# Mutations in a minibinder against a bacterial cytosolic protein

The target is a cytosolic protein from bacteria.

Target sequence: MALNNWAYIYLSPGFSPEKNTITTGNHQCKFTAIGIDFNDKERVIPISKQLVKDGVQMIELCGGFGPIWIAKVSEAVDNAVPVGSVAYGPEARQPMLDLLAPDDMKKEND

Starting binder sequence: SNSFFFFFLPEDDFDNITDEDLLYLARYVARAKFGKDAARGLTKDSIADKELEGNTLRVFIRDPKRDISFSFALIKLQ

Computed backbone of the complex, before any changes:
């Protein structure tokens, strides 16, 4: 398989790369997942550079980063690997609003 | 013909966006349309105009030295 080493970088409250890095894999693929606190988004830059230096072929960023950070990371690695994100389709919009919106704005409007 | 480039931003990101942020997006678009030399040549002075209309911010890029002119849009998610 051509893609055999890839990474996912995500935001979660209180996470840090030192404590929240998991590398797993099998005979076909190596996968690394790295957690960063929401207040430390800028750490994604040196982390991505090191990942590419270590042979990572593709970097996926969670949706909390957004298009500006995709552009920043892409530049930081000199576009040596694809950097992107997965978007939810329109069918997920209402369930996401139900999860994230304040309680007083949810079911009363049904 | 030119493809439109659109970026969807949460309200806080949209309302707090800087010219530095816009330059990163502009270089991303320029690289896709014209290649890496075009992207590298853009500066904050390349941001020729910004037009806010409702929840859409249109950004106009001009670099006459390289004969580059394009626009892209940011859309505020609410």
């Amino acid at each position: 398989m051509a893609l055999n080493n890839w990474a996912y970088i995500y935001l979660s409250p209180g996470f840090s790369p030192e404590k929240n890095t998991i590398t797993t894999g099998n005979h076909q693929c190596k996968f690394t997942a790295i957690g960063i606190d929401f207040n430390d988004k800028e750490r994604v830059i040196p982390i991505s550079k090191q990942l590419v230096k270590d042979g990572v072929q593709m970097i996926e960023l969670c949706g909390g980063f957004g298009p500006i950070w995709i552009a920043k990371v892409s530049e930081a690695v000199d576009n040596a690997v694809p950097v992107g994100s997965v978007a939810y389709g329109p069918e997920a919009r209402q369930p996401m609003l139900d999860l994230l919106a304040p309680d007083d704005m949810k079911k009363e409007n049904d | 013909s030119n493809s439109f480039f659109f970026f969807f931003l949460p309200e806080d990101d949209f309302d707090n966006i800087t010219d530095e942020d816009l330059l990163y997006l502009a270089r991303y678009v320029a690289r896709a349309k014209f290649g890496k030399d075009a992207a590298r040549g853009l500066t904050k002075d390349s941001i020729a105009d910004k037009e806010l209309e409702g929840n859409t911010l249109r950004v106009f890029i001009r670099d006459p030295k390289r004969d580059i002119s394009f626009s892209f849009a940011l859309i505020k998610l609410q």

All structures and binding effects described here are computed predictions, not measurements.

## Step 1: Tyr28→Gln and Arg31→Ser

The starting design is the first incumbent. In its second helix, Tyr28 rests against target Ala71, and Arg31 hydrogen-bonds to target Asn79. Predicted binding deteriorates sharply after Tyr28→Gln and Arg31→Ser, and the binder cannot be placed reliably. Losing the aromatic surface, the reach to Asn79, or both could be responsible.

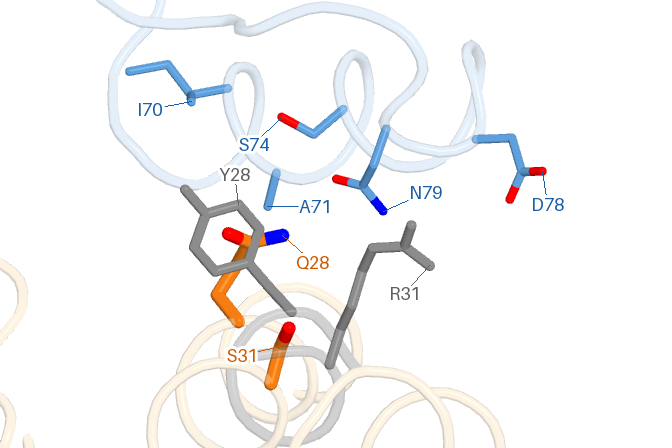
Tyr28→Gln and Arg31→Ser with target Ala71, Ser74 and Asn79; in the close-ups, old side chains are gray, new ones orange and target residues blue. Each close-up shows one of several predicted models, with close polar atoms joined by dashes; only those that persist from model to model count as bonds in the text.

## Step 2: Phe8→Ala and Leu25→Ser

Binder Phe8, in the first strand, only grazes target Pro67, while Leu25, in the second helix, lies against Pro67 and Ile68. When Phe8→Ala and Leu25→Ser are introduced, modelled binding is greatly weakened. No dependable binding mode emerges. A small polar serine probably covers these nonpolar target residues poorly, although the two mutations are not separated.

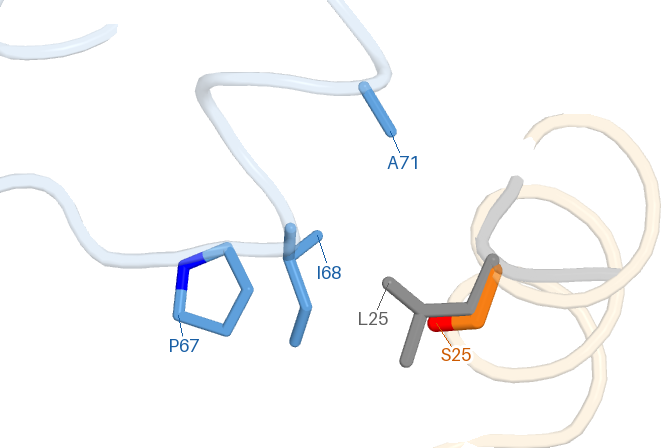
Leu25→Ser, overlaid on the earlier design's pose, with target Pro67, Ile68 and Ala71.

## Step 3: Arg27→Gln

Binder Arg27, in the second helix, lies against target Glu75 and forms a salt bridge with it. Compared with the incumbent, the binder carrying Arg27→Gln shows a large loss of predicted affinity. Its placement becomes uncertain. Glutamine can still donate hydrogen bonds but is shorter and neutral, which suggests that Glu75 needs a long, positively charged partner.

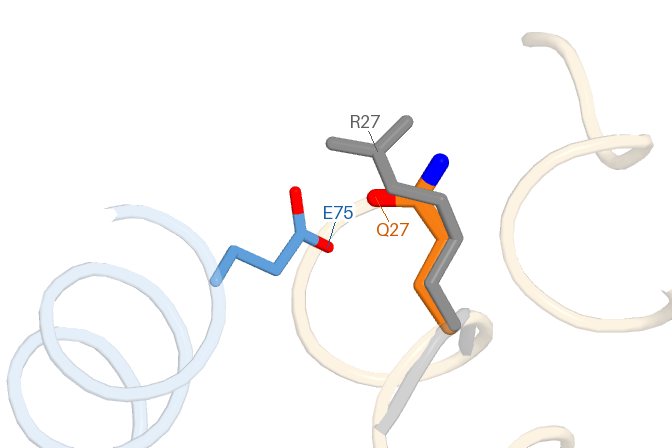
Arg27→Gln, overlaid on the earlier design's pose, with target Glu75.

## Step 4: Ser1→Gly and Tyr28→Leu

Ser1, at the binder's N terminus, has no persistent target contact, and Tyr28 covers target Ala71. Predicted affinity for the variant with Ser1→Gly and Tyr28→Leu goes down steeply, with no well-defined complex. Position 28 is the likelier cause. As neither glutamine nor leucine has served there, the small Ala71 may call for a broad ring over it.

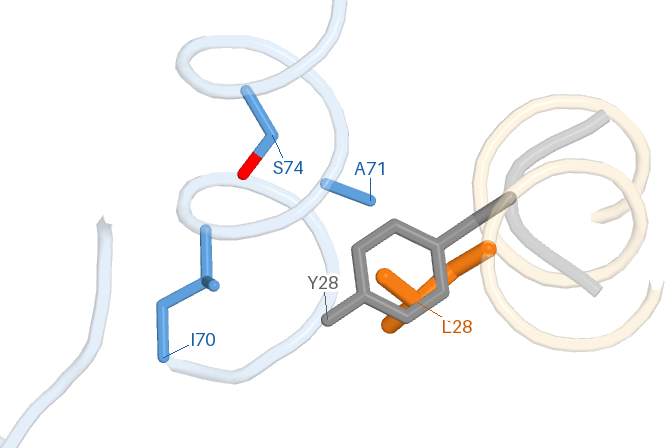
Tyr28→Leu with target Ile70, Ala71 and Ser74.

## Step 5: Tyr24→Glu and Leu25→Trp

In the binder's second helix, Tyr24 lies along target Lys72 and Glu75, and Leu25 meets target Pro67 and Ile68. Following Tyr24→Glu and Leu25→Trp, the modelled complex is far less stable. The binder's position is unresolved. The new glutamate may repel Glu75, and tryptophan may be too bulky for the space leucine fills.

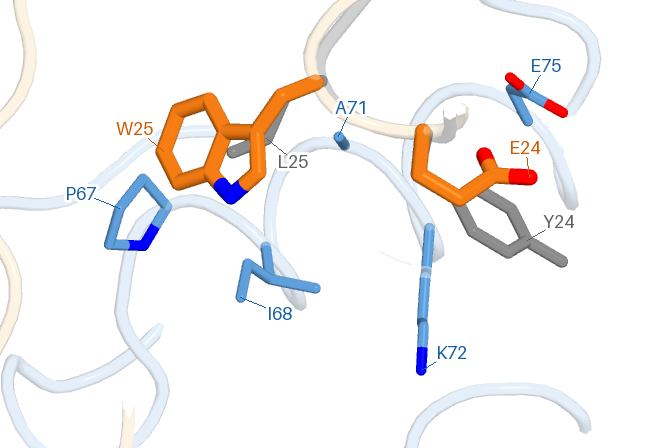
Leu25→Trp and Tyr24→Glu, overlaid on the earlier design's pose, with target Pro67, Ile68, Lys72 and Glu75.

## Step 6: Phe8→Ser

Binder Phe8, with its marginal contact to target Pro67, is now mutated alone. Predicted binding improves after Phe8→Ser, and this variant becomes the incumbent. Serine touches Pro67 just as lightly, so its contacts do not explain the gain. The ring is evidently dispensable, which points toward Leu25→Ser as the main problem in step 2.

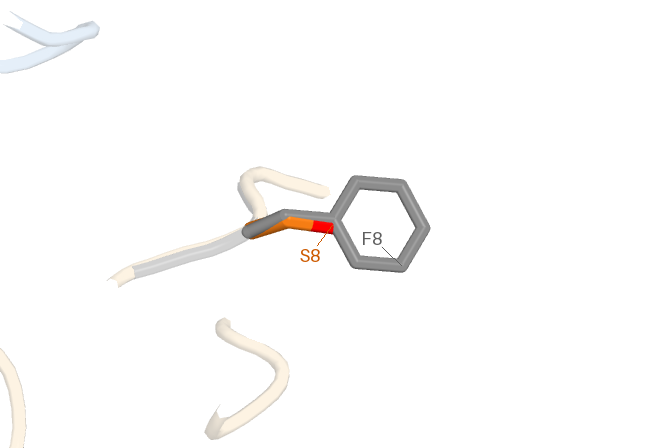
Phe8→Ser, with no target residue close enough to be drawn.

## Step 7: Ser8→Phe and Leu9→Phe

In the incumbent's first strand, Ser8 skims target Pro67, and Leu9 sits against Pro67 and Ile68. With Ser8→Phe and Leu9→Phe introduced, binding is predicted to be much weaker. Both phenylalanines keep their predecessors' contacts, but binder Ile17 loses touch with target Ile68. The ring at position 9 may crowd this patch, and undoing step 6 probably also contributes.

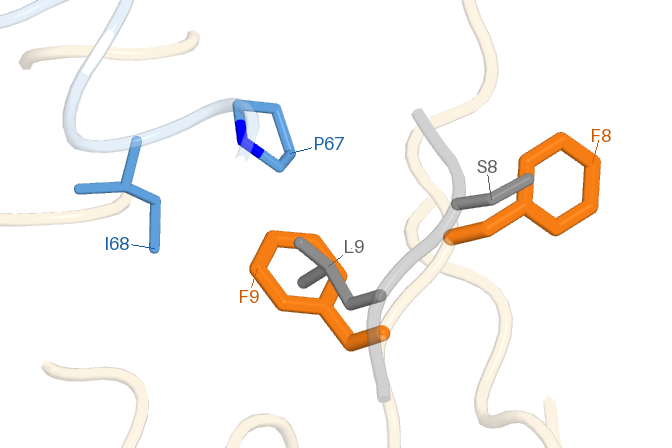
Leu9→Phe and Ser8→Phe with target Pro67 and Ile68.

## Step 8: Ile17→Phe and Leu25→Trp

Binder Ile17, in a loop, contacts target Ile68, and Leu25 contacts both Pro67 and Ile68. Relative to the incumbent, the binder carrying Ile17→Phe and Leu25→Trp shows a large loss of computed affinity.

The binder shifts on the target. Phe17 still meets Ile68, but Trp25 now touches Pro67 and Ile70. Binder Phe6 and Leu74 replace Phe7 and Leu9 against target Pro67, and binder Tyr28 hydrogen-bonds to the backbone of target Val83. The added bulk appears to force a poorer fit despite these new contacts.

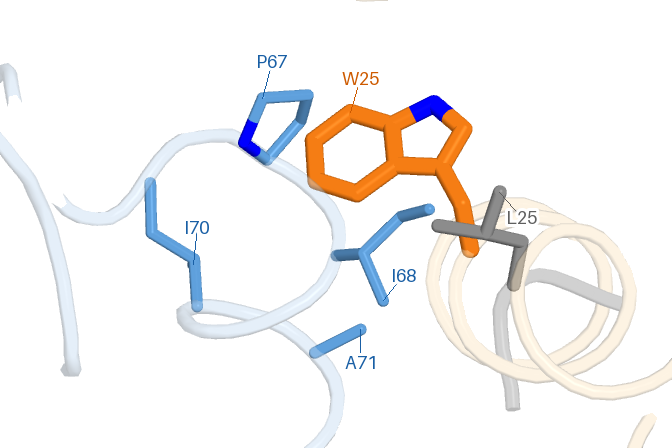
Leu25→Trp with target Pro67, Ile68, Ile70 and Ala71.

## Step 9: Tyr24→His and Arg40→His

In the incumbent, Tyr24 spans target Ala71, Lys72 and Glu75, while Arg40, in the third helix, brushes target Asp78. Predicted affinity goes down with Tyr24→His and Arg40→His. Binder His24 stays against Lys72 and hydrogen-bonds to Glu75 but no longer reaches Ala71, and His40 has no lasting contact. The hydrogen bond may not make up for the smaller ring, though position 40 could share the blame.

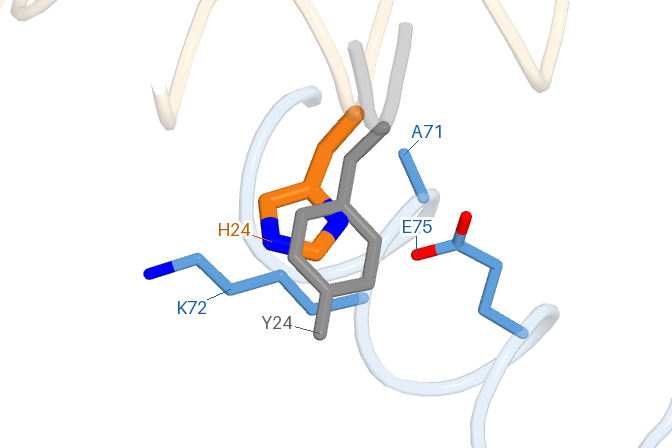
Tyr24→His with target Ala71, Lys72 and Glu75.

## Step 10: Tyr24→Asp

Binder Tyr24, which covers target Ala71, Lys72 and Glu75, is next changed alone. Following Tyr24→Asp, the complex is predicted to be much less stable, and its geometry is uncertain. Aspartate removes the ring and puts negative charge near Glu75. Together with the glutamate and histidine variants, this suggests that broad aromatic coverage matters more here than a possible charge pair with Lys72.

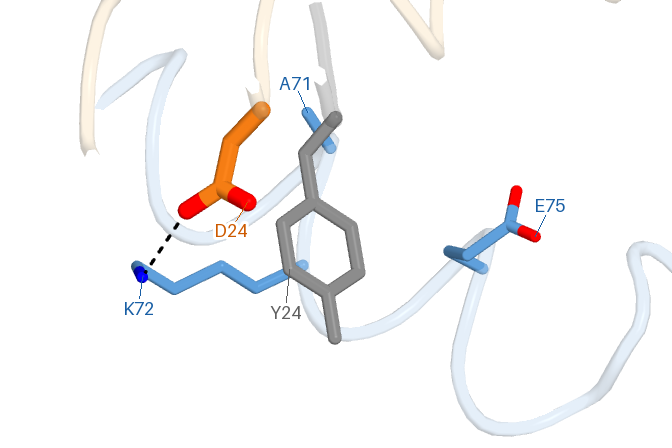
Tyr24→Asp with target Ala71, Lys72 and Glu75.

## Step 11: Arg31→Glu

Arg31, in the incumbent's second helix, leans on Asn79 in a target loop. Computed binding deteriorates severely after Arg31→Glu. No trustworthy arrangement of the two chains results. Glutamate, like serine earlier, lacks arginine's reach and positive charge, and it may also be repelled by nearby target Asp78.

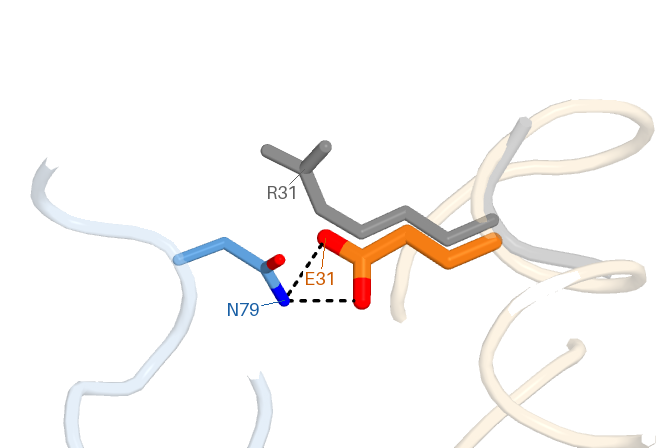
Arg31→Glu with target Asn79.

## Step 12: Ser8→Asp and Arg27→Pro

Binder Ser8 lies at the fringe of target Pro67, and Arg27 pairs with target Glu75. When Ser8→Asp and Arg27→Pro enter the incumbent, predicted binding is greatly weakened. The binder has no reliable placement. Proline removes the salt bridge and probably distorts the second helix, which could account for the loss, so the aspartate's own effect remains unknown.

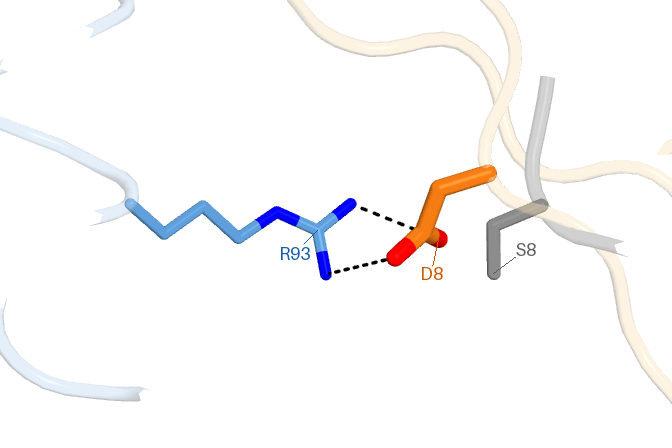
Ser8→Asp with target Arg93.

## Step 13: Phe4→Asp and Ser46→Asn

Phe4 and Ser46 lie in binder loops, and neither keeps contact with the target. Compared with the incumbent, the binder carrying Phe4→Asp and Ser46→Asn shows a gain in predicted affinity and takes its place. The new residues also stay off the target, so contacts give no explanation. An effect on the binder's own fold is possible, but neither mutation can be credited alone.

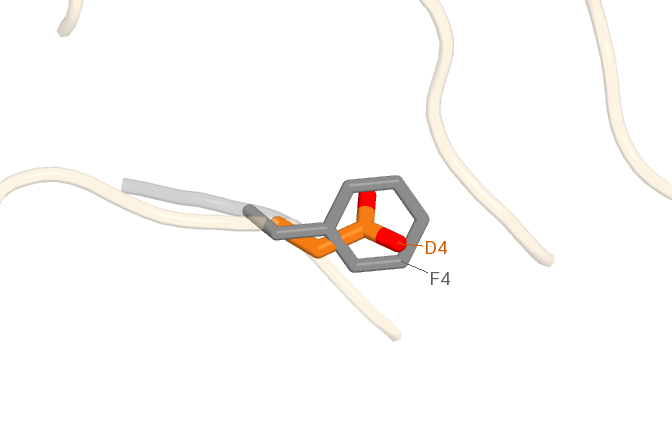
Phe4→Asp, with no target residue within drawing range.

## Step 14: Asp21→Glu and Arg27→Val

In the binder's second helix, Asp21 touches target Ile68 and forms a salt bridge with target Lys72, while Arg27 forms one with target Glu75. Predicted affinity for the variant with Asp21→Glu and Arg27→Val goes down sharply.

Glu21 still touches Ile68, but both salt bridges disappear. Val27 makes no sustained contact, and binder Leu9 comes away from Ile68. Losing Arg27 is already costly in step 3, so the glutamate's share is unclear, although keeping the charge at position 21 does not preserve the pairing here.

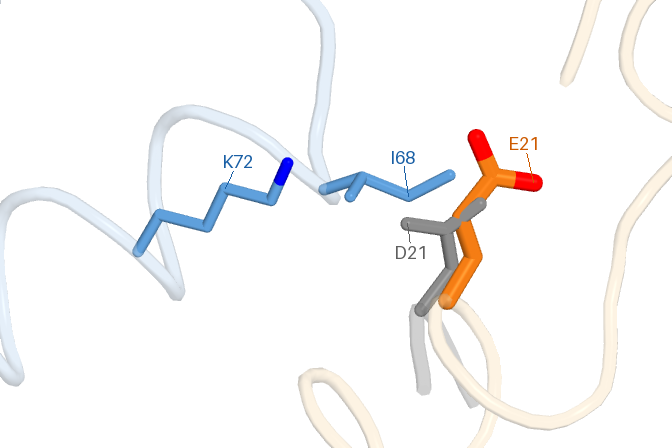
Asp21→Glu with target Ile68 and Lys72.

## Step 15: Pro10→Gln and Asp37→Glu

Binder Pro10, in the loop after the first strand, and Asp37, in the third helix, have no persistent target contacts. Following Pro10→Gln and Asp37→Glu, the modelled complex is more stable, and the variant becomes the incumbent. Neither new side chain engages the target. Glutamine may relax the loop, and glutamate generally suits helices better than aspartate, but these are conjectures about a pair tested only together.

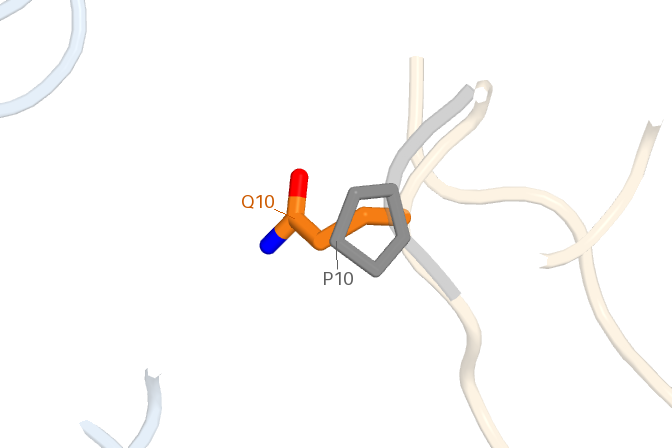
Pro10→Gln, with no target residue near enough to be shown.

## Step 16: Leu9→Phe and Asp21→Phe

Binder Leu9 contacts target Pro67 and Ile68, and Asp21 contacts Ile68 while pairing with target Lys72. Predicted binding deteriorates greatly after Leu9→Phe and Asp21→Phe, leaving the binding mode undefined. Phenylalanine cannot form the salt bridge, and the added rings may overfill the space around Ile68, in line with steps 7 and 8.

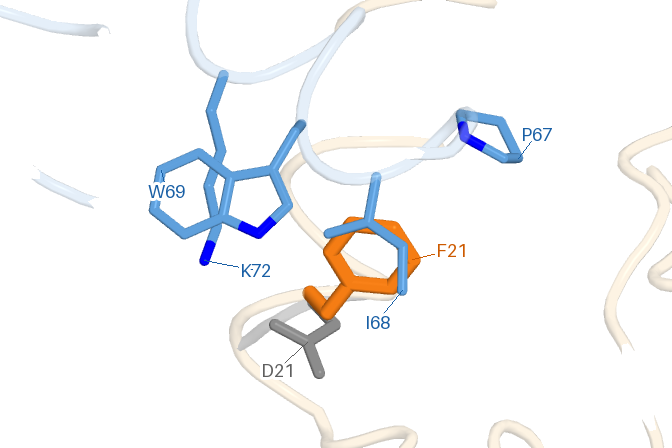
Asp21→Phe, overlaid on the earlier design's pose, with target Pro67, Ile68, Trp69 and Lys72.

## Step 17: Lys36→Arg and Ile61→Val

Lys36, in the binder's third helix, forms a salt bridge with target Asp78, whereas Ile61, in the third strand, has no regular target contact. When Lys36→Arg and Ile61→Val are introduced, computed binding is essentially unchanged, and the incumbent is retained. Arg36 keeps the salt bridge and Val61 stays off the target. Either long basic side chain seems to suit Asp78.

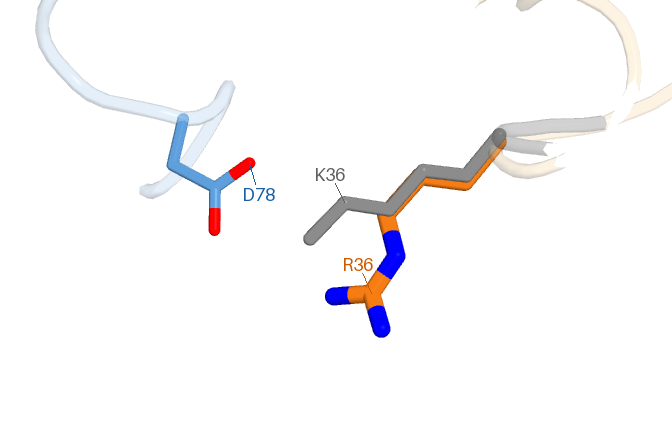
Lys36→Arg with target Asp78.

## Step 18: Leu25→Ile

In the current incumbent, Leu25 sits against target Ile68. The binder carrying Leu25→Ile shows a loss of predicted affinity by comparison. Isoleucine still touches Ile68, so no missing contact accounts for this. Its branch next to the backbone may fit the helix or the interface less well. With the serine and tryptophan variants, this suggests that shape matters as well as size and hydrophobicity.

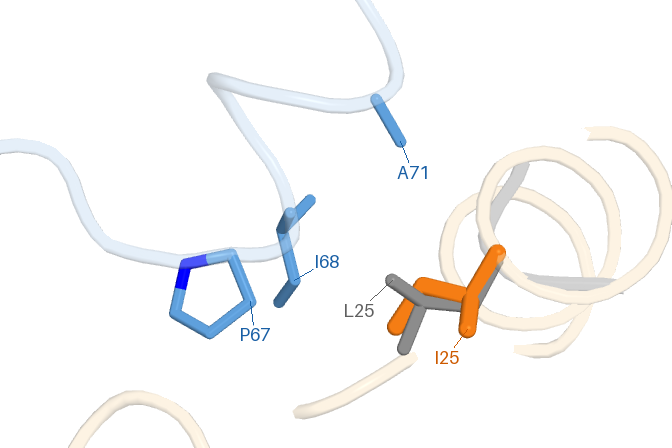
Leu25→Ile with target Pro67, Ile68 and Ala71.

## The final design

The best design overall is the incumbent from step 15, which carries Phe8→Ser, Phe4→Asp, Ser46→Asn, Pro10→Gln and Asp37→Glu. It is predicted to bind far better than the starting design, and its interface is modelled with confidence.

Final binder sequence: SNSDFFFSLQEDDFDNITDEDLLYLARYVARAKFGKEAARGLTKDNIADKELEGNTLRVFIRDPKRDISFSFALIKLQ

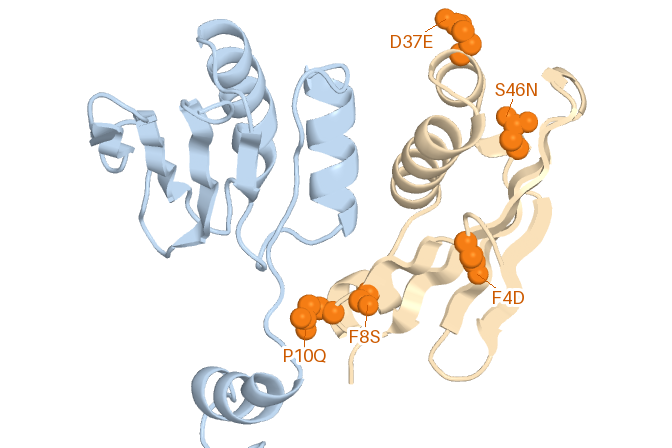
The whole final complex, with the target in pale blue, the binder in pale orange and side chains that differ from the start as orange spheres.

## What the target wants from a binder

The predictions favor a binder that covers the target's helical surface from Pro67 to Glu75 and reaches the adjoining loop at Asp78 and Asn79. At the nonpolar end, binder Phe7 and Leu9 meet target Pro67, while Leu9, Ile17 and Leu25 gather around target Ile68. Medium-sized aliphatic side chains appear best at positions 9, 17 and 25, with leucine preferred even to isoleucine at 25. Phe7 is untested.

In the middle, the models favor tyrosines: binder Tyr24 over target Lys72 and Glu75, and binder Tyr28 over target Ala71 and Ser74. The polar contacts call for aspartate at binder position 21 for Lys72, arginine at 27 for Glu75, arginine at 31 to hydrogen-bond with Asn79, and lysine or arginine at 36 for Asp78. The evidence at positions 9, 17, 21, 28 and 36 comes only from paired mutations.

The predictions argue against extra aromatic bulk around target Ile68, smaller replacements for the tyrosines, acidic residues at binder positions 24 and 31, and loss of the charge at 27. All the predicted gains come from mutations at or beyond the edge of the interface, each leaving a polar residue, so the favored course is to preserve the contacting side chains and vary their surroundings.